Target: Knr4/Smi1-like domain-containing protein from Campylobacterales.

Target sequence: MKWILKKTNIGENEFEEIENKLDVNFPSSFKKVVIENNGASPEKMLFDTKNTKERVAEYLLSFSKKDKDNILDVYSYIKNRFNNKLIPIMKDPFGNYICFDFSKKDEQELYFWNHENDSIEYIAKTFSQFLDSLYE

Starting minibinder sequence: MSELADEYLKKEEEKYVKKLARILIKEIAKLKENGLENFPVDEFIEGFVEYQREFGPAPHLRYEDFLKYIKEEDPELWEKVKKKR

Modelled complex:
Amino acid sequence: MKWILKKTNIGENEFEEIENKLDVNFPSSFKKVVIENNGASPEKMLFDTKNTKERVAEYLLSFSKKDKDNILDVYSYIKNRFNNKLIPIMKDPFGNYICFDFSKKDEQELYFWNHENDSIEYIAKTFSQFLDSLYE
Amino acid sequence: MSELADEYLKKEEEKYVKKLARILIKEIAKLKENGLENFPVDEFIEGFVEYQREFGPAPHLRYEDFLKYIKEEDPELWEKVKKKR
Repeated sequence: MKWILKKTNIGENEFEEIENKLDVNFPSSFKKVVIENNGASPEKMLFDTKNTKERVAEYLLSFSKKDKDNILDVYSYIKNRFNNKLIPIMKDPFGNYICFDFSKKDEQELYFWNHENDSIEYIAKTFSQFLDSLYE
Repeated sequence: MSELADEYLKKEEEKYVKKLARILIKEIAKLKENGLENFPVDEFIEGFVEYQREFGPAPHLRYEDFLKYIKEEDPELWEKVKKKR
């Protein structure tokens, strides 16, 4: 997967600081992508869910507080909109988020959260499978 | 050296912005199909551009430059919005 237009560079220390603040451990495949491509956009942006075709994965939320649309600020704005421990990790162009669900200890499935009606829709079992599903 | 890096970033931003234009055109068409004919399309496009500049990975995006991509993808939409400027 090619990533474009990355934001502030981060390292493992910055990533782990965010994990501690959110009280989660992200999958290693996601950590690697973020460290190499913080805040970047995937070149292939489209994915389908059961109910909707051509949803958009626009960009990773940044793990740096220097960036305006960073993961900590976004989570603070939306955490009270849902009961599960959903951590937003990517945004679409219309105010919705792709989230990891950390409600289960050993499963980090991905869900789409729609900000207009708070609906939550399954995307994929793993981040790697999600990225493999992206198309032009 | 930094000039080459800046030129590379602008080329990557341009590719991304072209994709955003196609995505936005589809969204506008969907909104119109749902009965929003008095929808202020020019204001919607302008807000989208400002959002991408402020929060998205397109910090150099200008409204006039975005309209060039609209013209390429949907000339009829471009004709409607250019006259309001």

All structures and binding outcomes here were predicted computationally, and none was measured in an experiment.

The first step was F66->M in binder helix 3, where F66 had no stable contact with the target. The variant scored level with the starting design, which remained the template, the best design so far. M66 made no stable contact either, so this position probably lay outside the interface.

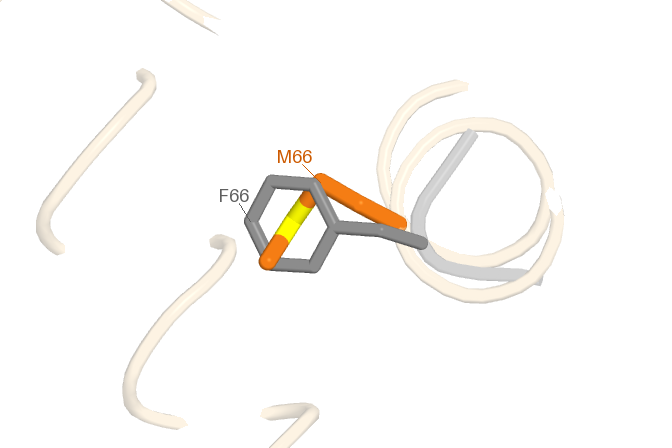
F66->M with the old binder laid onto the new pose, old side chain gray and new orange; target residues, blue in these close-ups, are too distant to be drawn. In every panel, a dashed line is a polar contact in that particular model; a bond that most other predictions lack is treated as absent in the text.

E13->M replaced a helix 1 glutamate that grazed target L5. The edit was computed to be neutral and was not kept. M13 packed against target L5, but binder E54 stopped packing on target K68, and the two changes may have offset each other.

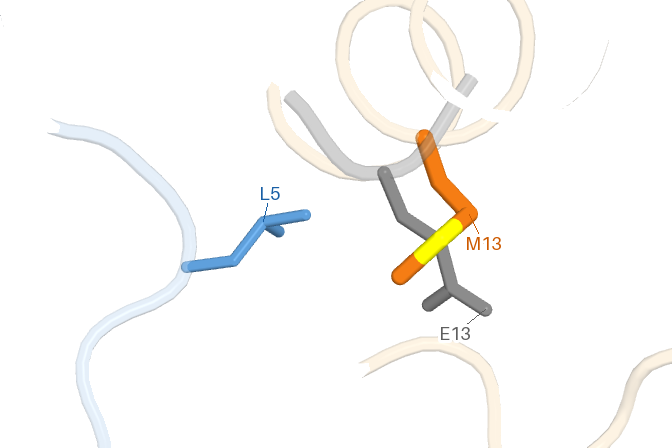
E13->M beside target L5.

E27->K reversed the charge of a helix 1 residue resting on target F94. The score hardly moved, and the template stayed. K27 rested on the same ring, suggesting that this contact used the side chain's carbon stem and tolerated either charge.

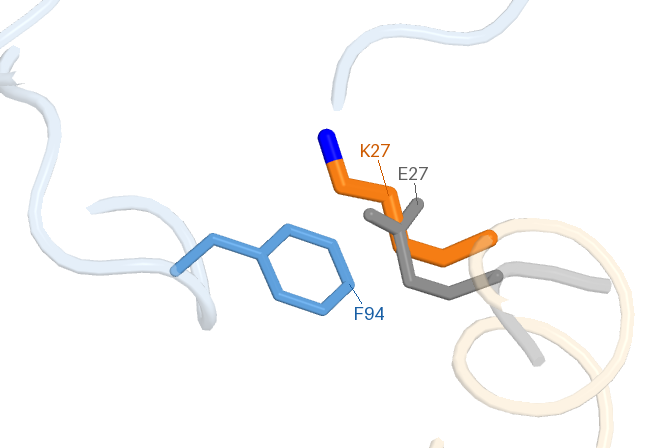
E27->K beside target F94.

Next came I23->P in helix 1, where isoleucine packed against target V56 and F94. This scored above the template and replaced it. P23 kept both contacts, and binder R22 gained a salt bridge to target E54. Proline usually disturbs a helix, but its compact nonpolar ring may have seated this stretch a little differently, bringing R22 within reach.

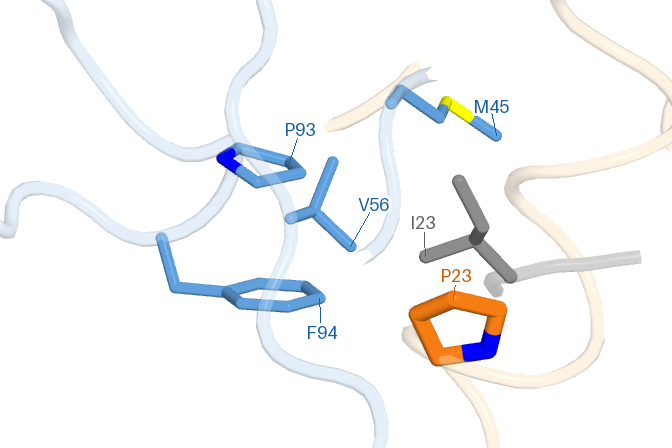
I23->P with target M45, V56, P93 and F94.

Y51->N shortened a helix 2 residue that hydrogen-bonded to target Y59 and D69 and packed on target K91. The variant came out even with the template and was set aside. N51 made only a hydrogen bond to target K91, so the tyrosine's wider network was apparently dispensable.

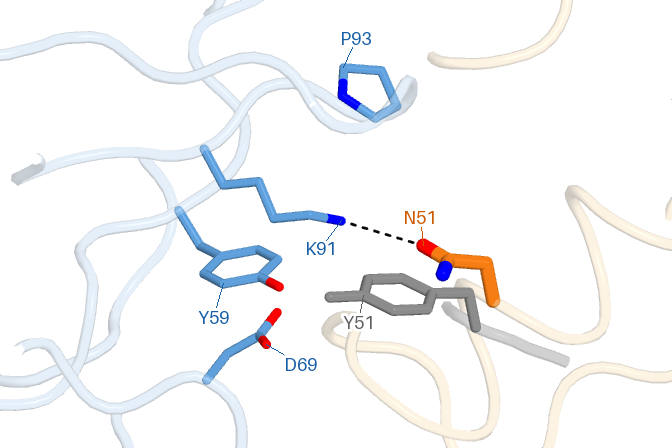
Y51->N with target Y59, D69, K91 and P93.

The following step was L31->I/E54->K/F55->P. In helix 1, L31 brushed target E116; in helix 2, E54 formed a salt bridge with target K68, and F55 lay against target K68 and D69. The combination was computed to be strongly unfavorable and was discarded. The binder could no longer be placed reliably. A lysine facing target K68 might have been repelled, and proline would have removed the aromatic contact, but neither effect was isolated.

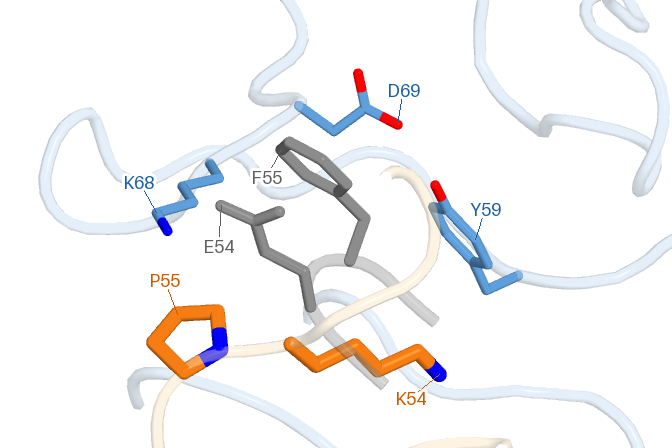
F55->P and E54->K laid onto the earlier pose, with target Y59, K68 and D69.

E12->Q/Y16->H/E27->R changed three helix 1 residues. E12 had by then only a faint contact with target I4. Y16 packed on target I4, S41 and M45 and hydrogen-bonded to the backbone of target E58, while E27 lay on target F94. The set was computed to be favorable and became the template. Q12 packed on target L5, and H16 fitted against target L5, M45 and E58, hydrogen-bonding to the last. R27 kept target F94 and added a salt bridge to target E116. Binder L20 and P57 also gained packing on target E58 and Y59, respectively, although binder F48 lost target F94. Removing two acids may have suited this partly acidic surface, but no edit could be credited alone, and a positive charge at 27 had not been enough earlier.

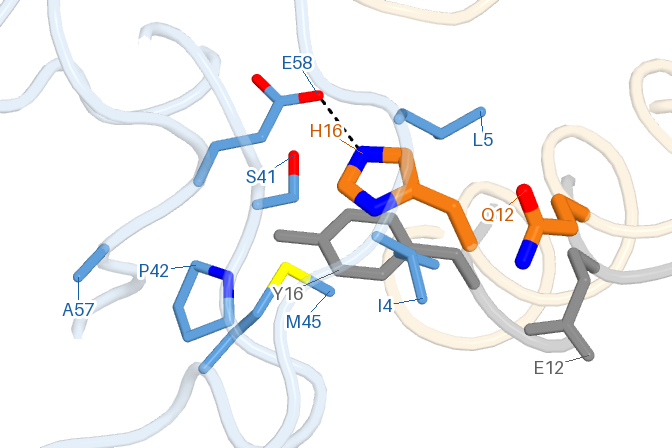
Y16->H and E12->Q with target I4, L5, S41, M45 and E58.

In D6->E/F44->Y/Q52->E, neither D6 in helix 1 nor F44 in helix 2 had a lasting target contact, while Q52 in helix 2 hydrogen-bonded to target E58. This variant scored above the template and was carried forward. E6 stayed clear of the target, Y44 just reached target F94, and E52 sat near the like charge of target E58, which did not explain a gain. Changes elsewhere might have: binder L24 packed on target F94, binder E54 packed on target K68, and the backbone of binder F55 hydrogen-bonded to target K7. Meanwhile, binder Y51 lost hydrogen bonds to target Y59 and K91, and binder P57 lost its packing on target E58.

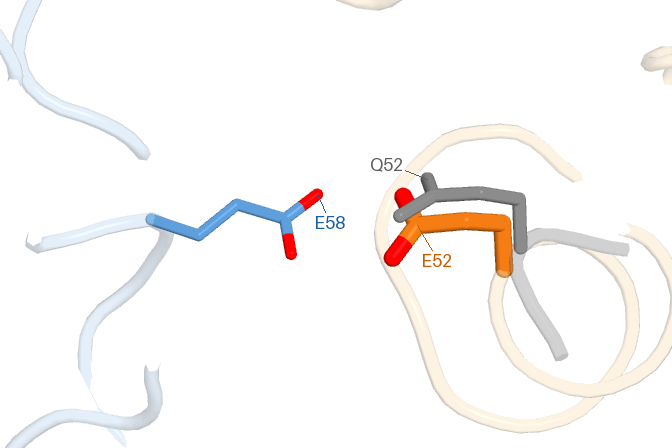
Q52->E beside target E58.

E13->F/L20->K/F48->S altered three packing residues: E13 on target L5, L20 on target M45 and E58, and F48, in helix 2, on target P93. It scored far below the template and was dropped. No trustworthy complex was predicted. Trading two hydrophobic side chains for a charged one and a small polar one plausibly weakened the center of the interface.

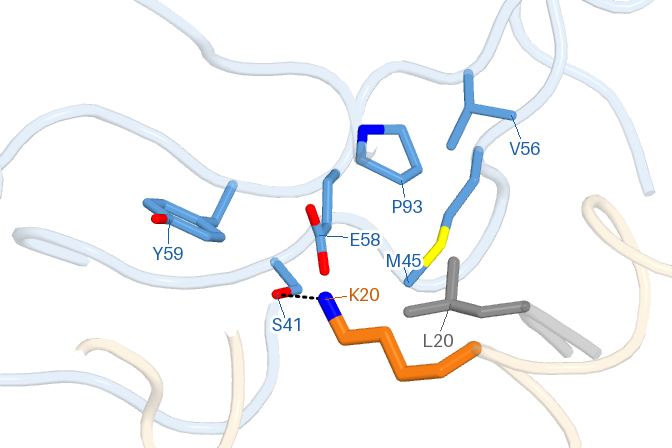
L20->K with target M45, V56, E58 and P93.

The step after that was L9->Q/L20->I/Y51->R. L9 in helix 1 skimmed target L5, L20 packed on target M45 and E58, and Y51 contacted target D69 and K91, hydrogen-bonding to D69. The computed effect was negligible, so the template held. Q9 still skimmed target L5, I20 packed on target E58 and P93, and R51 only brushed target P93. Isoleucine probably preserved the nonpolar character needed at 20, and position 51 again looked tolerant.

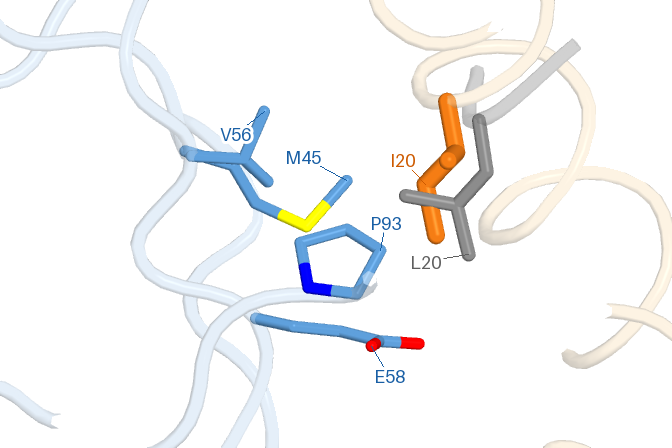
L20->I with target M45, V56, E58 and P93.

E54->Y replaced the binder glutamate that both packed on target K68 and paired with its charge. It scored about the same and was not adopted. Y54 kept the packing without the salt bridge, so a ring lying along the lysine was apparently an adequate substitute.

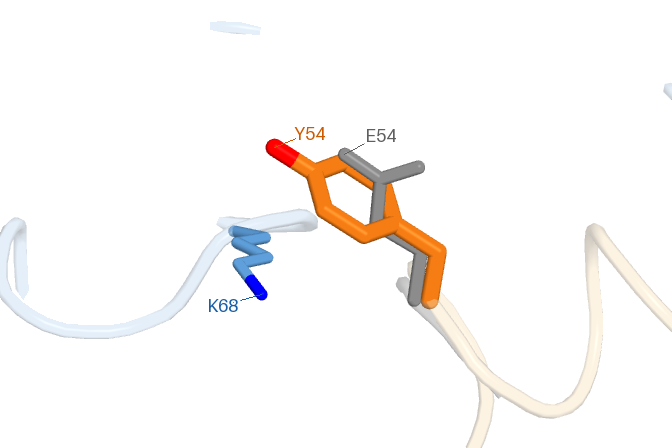
Binder E54->Y beside target K68.

H16->M/P23->E/E54->L followed. H16 had packed on target L5, M45 and E58 and hydrogen-bonded to E58, P23 had rested on target V56, and binder E54 had paired with target K68. The result was computed to be highly unfavorable, leaving the template in place. The binder's position became uncertain. Methionine could not supply the histidine's hydrogen bond, and glutamate brought charge to a nonpolar spot; either might have contributed.

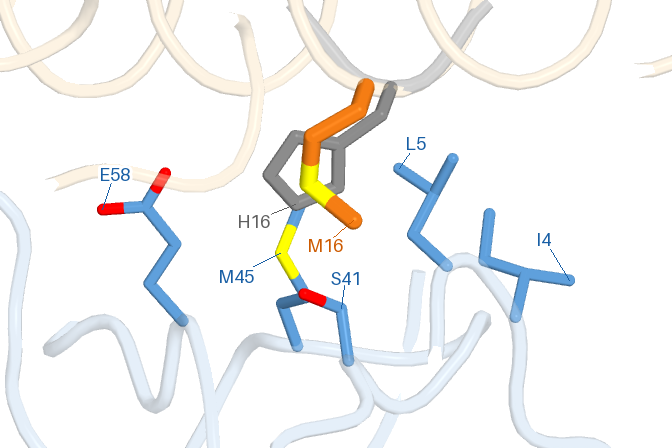
H16->M laid onto the earlier pose, with target I4, L5, S41, M45 and E58.

In K19->Q/R27->K/E52->P, K19 of helix 1 had hydrogen-bonded to the backbone of target E43 and packed on target M45. R27 had contacted target F94 and E116, and E52 had sat near target E58. The variant fell far below the template and was rejected. It had no dependable binding mode. Since lysine had been tolerated at 27 in the starting design, losing K19 or putting proline within helix 2 seemed likelier causes.

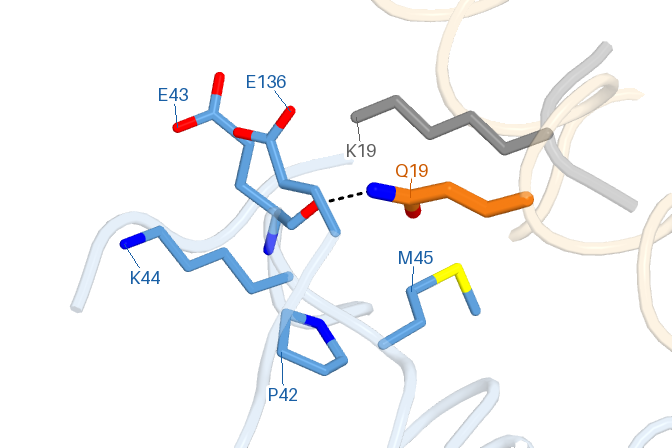
K19->Q with target P42, E43, K44 and M45.

Q12->F/E13->P/K26->L changed two residues that packed on target L5, plus a helix 1 lysine salt-bridged to target E54. This was computed to be very unfavorable and was not retained. The prediction settled on no credible arrangement. Proline may have distorted the helix beside target L5, and leucine could not pair with target E54.

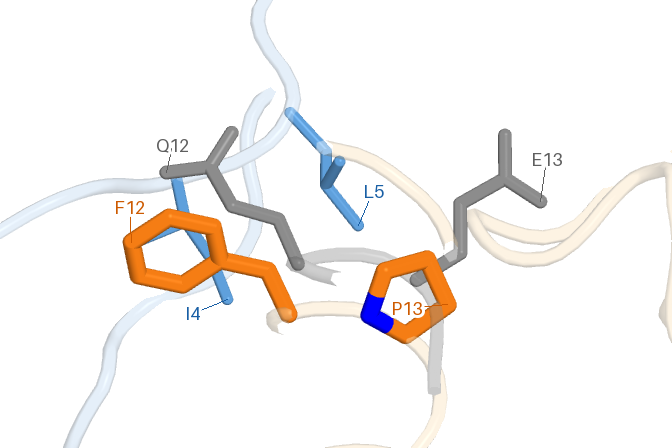
Q12->F and E13->P with target I4 and L5.

The next edits were P23->Y/R27->Y/G56->Q. P23 sat on target V56, R27 packed on target F94 and paired with target E116, and G56, in the loop after helix 2, grazed target K7 and Y59. The variant scored below the template, which stayed. Y23 spread over target M45, L46 and V56, Y27 kept target F94 without the salt bridge, and Q56 only brushed target K7. Binder F48 regained target F94, but binder Q12 and P57 both left target L5. The added bulk may have shifted the binder, gaining packing at one end at the expense of the other.

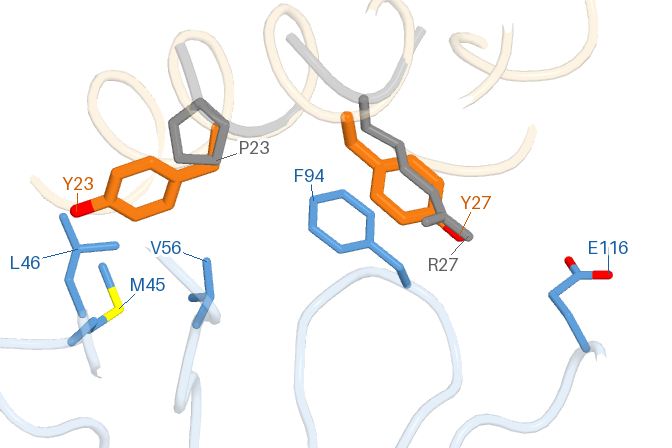
P23->Y and R27->Y with target M45, L46, V56, F94 and E116.

Q12->M/L20->R/K26->L targeted the residues touching target L5, target M45 and E58, and target E54, respectively. It scored well below the template and was discarded. No reliable placement emerged. Both a positive charge at 20 and leucine at 26 had appeared in earlier large losses, making each a suspect without separating them.

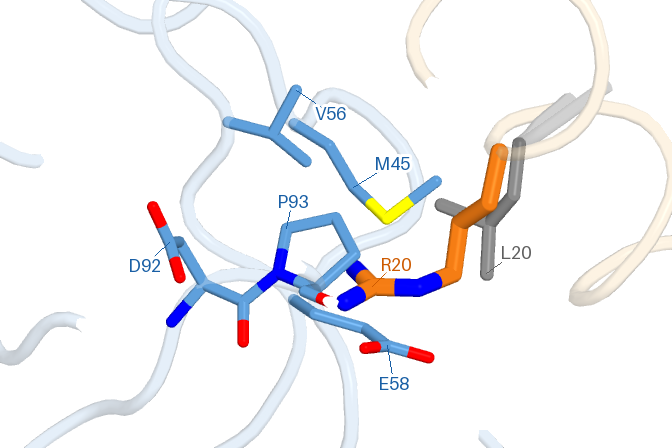
L20->R laid onto the earlier pose, with target M45, V56, E58, D92 and P93.

P23->N/Y44->F/E54->Q replaced the proline on target V56, the tyrosine grazing target F94 and the glutamate paired with target K68. The computed effect was sharply unfavorable, and the template was unchanged. The complex was poorly defined. Earlier designs had bound in the predictions with F44 or without an acid at 54, which pointed tentatively to polar asparagine suiting target V56 badly.

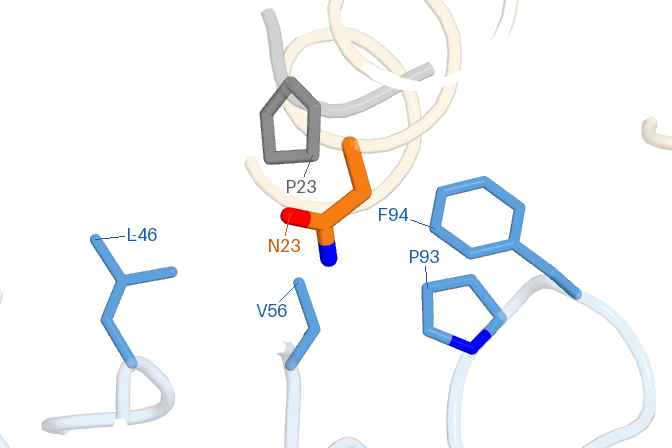
P23->N laid onto the earlier pose, with target L46, V56, P93 and F94.

In Y51->H/E52->L/P57->M, Y51 had contacted target D69 and K91, E52 had been near target E58, and the loop residue P57 had packed on target L5 and Y59. The design scored far below the template and was dropped. H51 hydrogen-bonded to target K91, L52 grazed target E58, and M57 kept the proline's partners. Binder F48 regained target F94, but the three contacts that binder L24, E54 and F55 had gained with D6->E/F44->Y/Q52->E disappeared. That loss may have outweighed relief of the like-charge pairing.

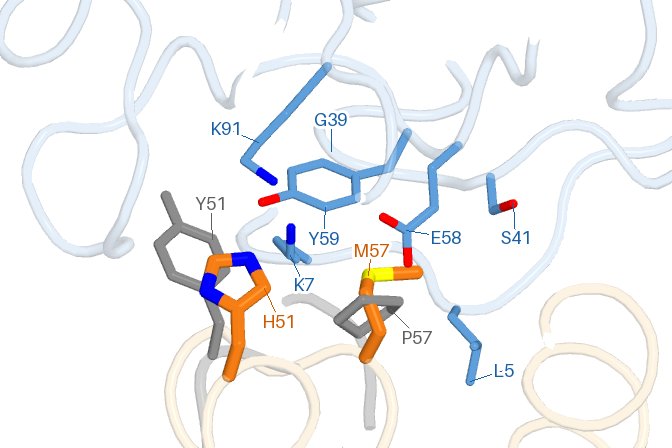
P57->M and Y51->H with target L5, K7, E58, Y59 and K91.

L20->K/F48->M/F55->E changed L20 on target M45 and E58, F48 on target P93, and F55, which packed on target K68 and D69 and bonded to target K7 through its backbone. This was computed to be strongly unfavorable and was not kept. The binder lacked a convincing position. Two hydrophobic contacts had become charged, with an acid placed where it could face target D69, which probably contributed.

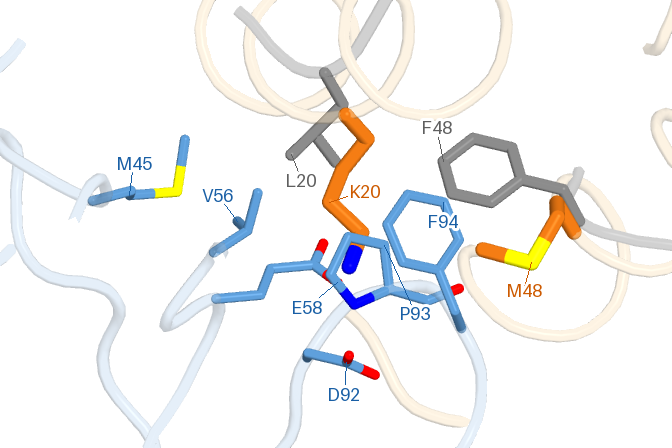
L20->K and F48->M laid onto the earlier pose, with target M45, V56, E58, P93 and F94.

The best design carried D6->E/E12->Q/Y16->H/I23->P/E27->R/F44->Y/Q52->E. It scored far above the start, with a confidently predicted interface.

Final sequence: MSELAEEYLKKQEEKHVKKLARPLIKRIAKLKENGLENFPVDEYIEGFVEYEREFGPAPHLRYEDFLKYIKEEDPELWEKVKKKR

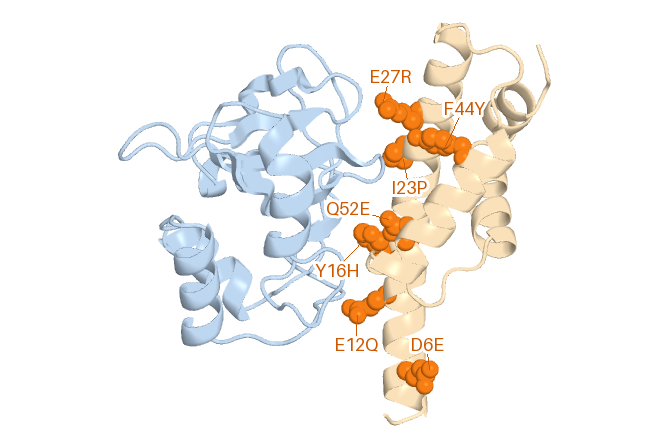
The final complex, target pale blue and binder pale orange, with side chains that differ from the start as orange spheres.

The predictions favored a binder whose helix 1 covered target L5, M45, V56 and F94. The best arrangement had Q12 and E13 on target L5, histidine at 16 hydrogen-bonding to target E58, an aliphatic residue at 20, compact nonpolar proline at 23, and leucine at 24. Basic residues lined this patch, with K19 at the backbone of target E43, K26 at target E54 and R27 at target E116. Helix 2 and its loop added F48 on target P93, F55 on target K68 and D69, and P57 on target L5 and Y59. Binder position 51 accepted several polar side chains, and position 54 accepted glutamate or tyrosine.

The predictions disfavored designs with charge at 20, polar or bulky residues at 23, leucine at 26, loss of the aromatic rings at 48 or 55, or proline at 13, 52 or 55. Each of these was tested only alongside other edits, so they remained cautions rather than isolated causes.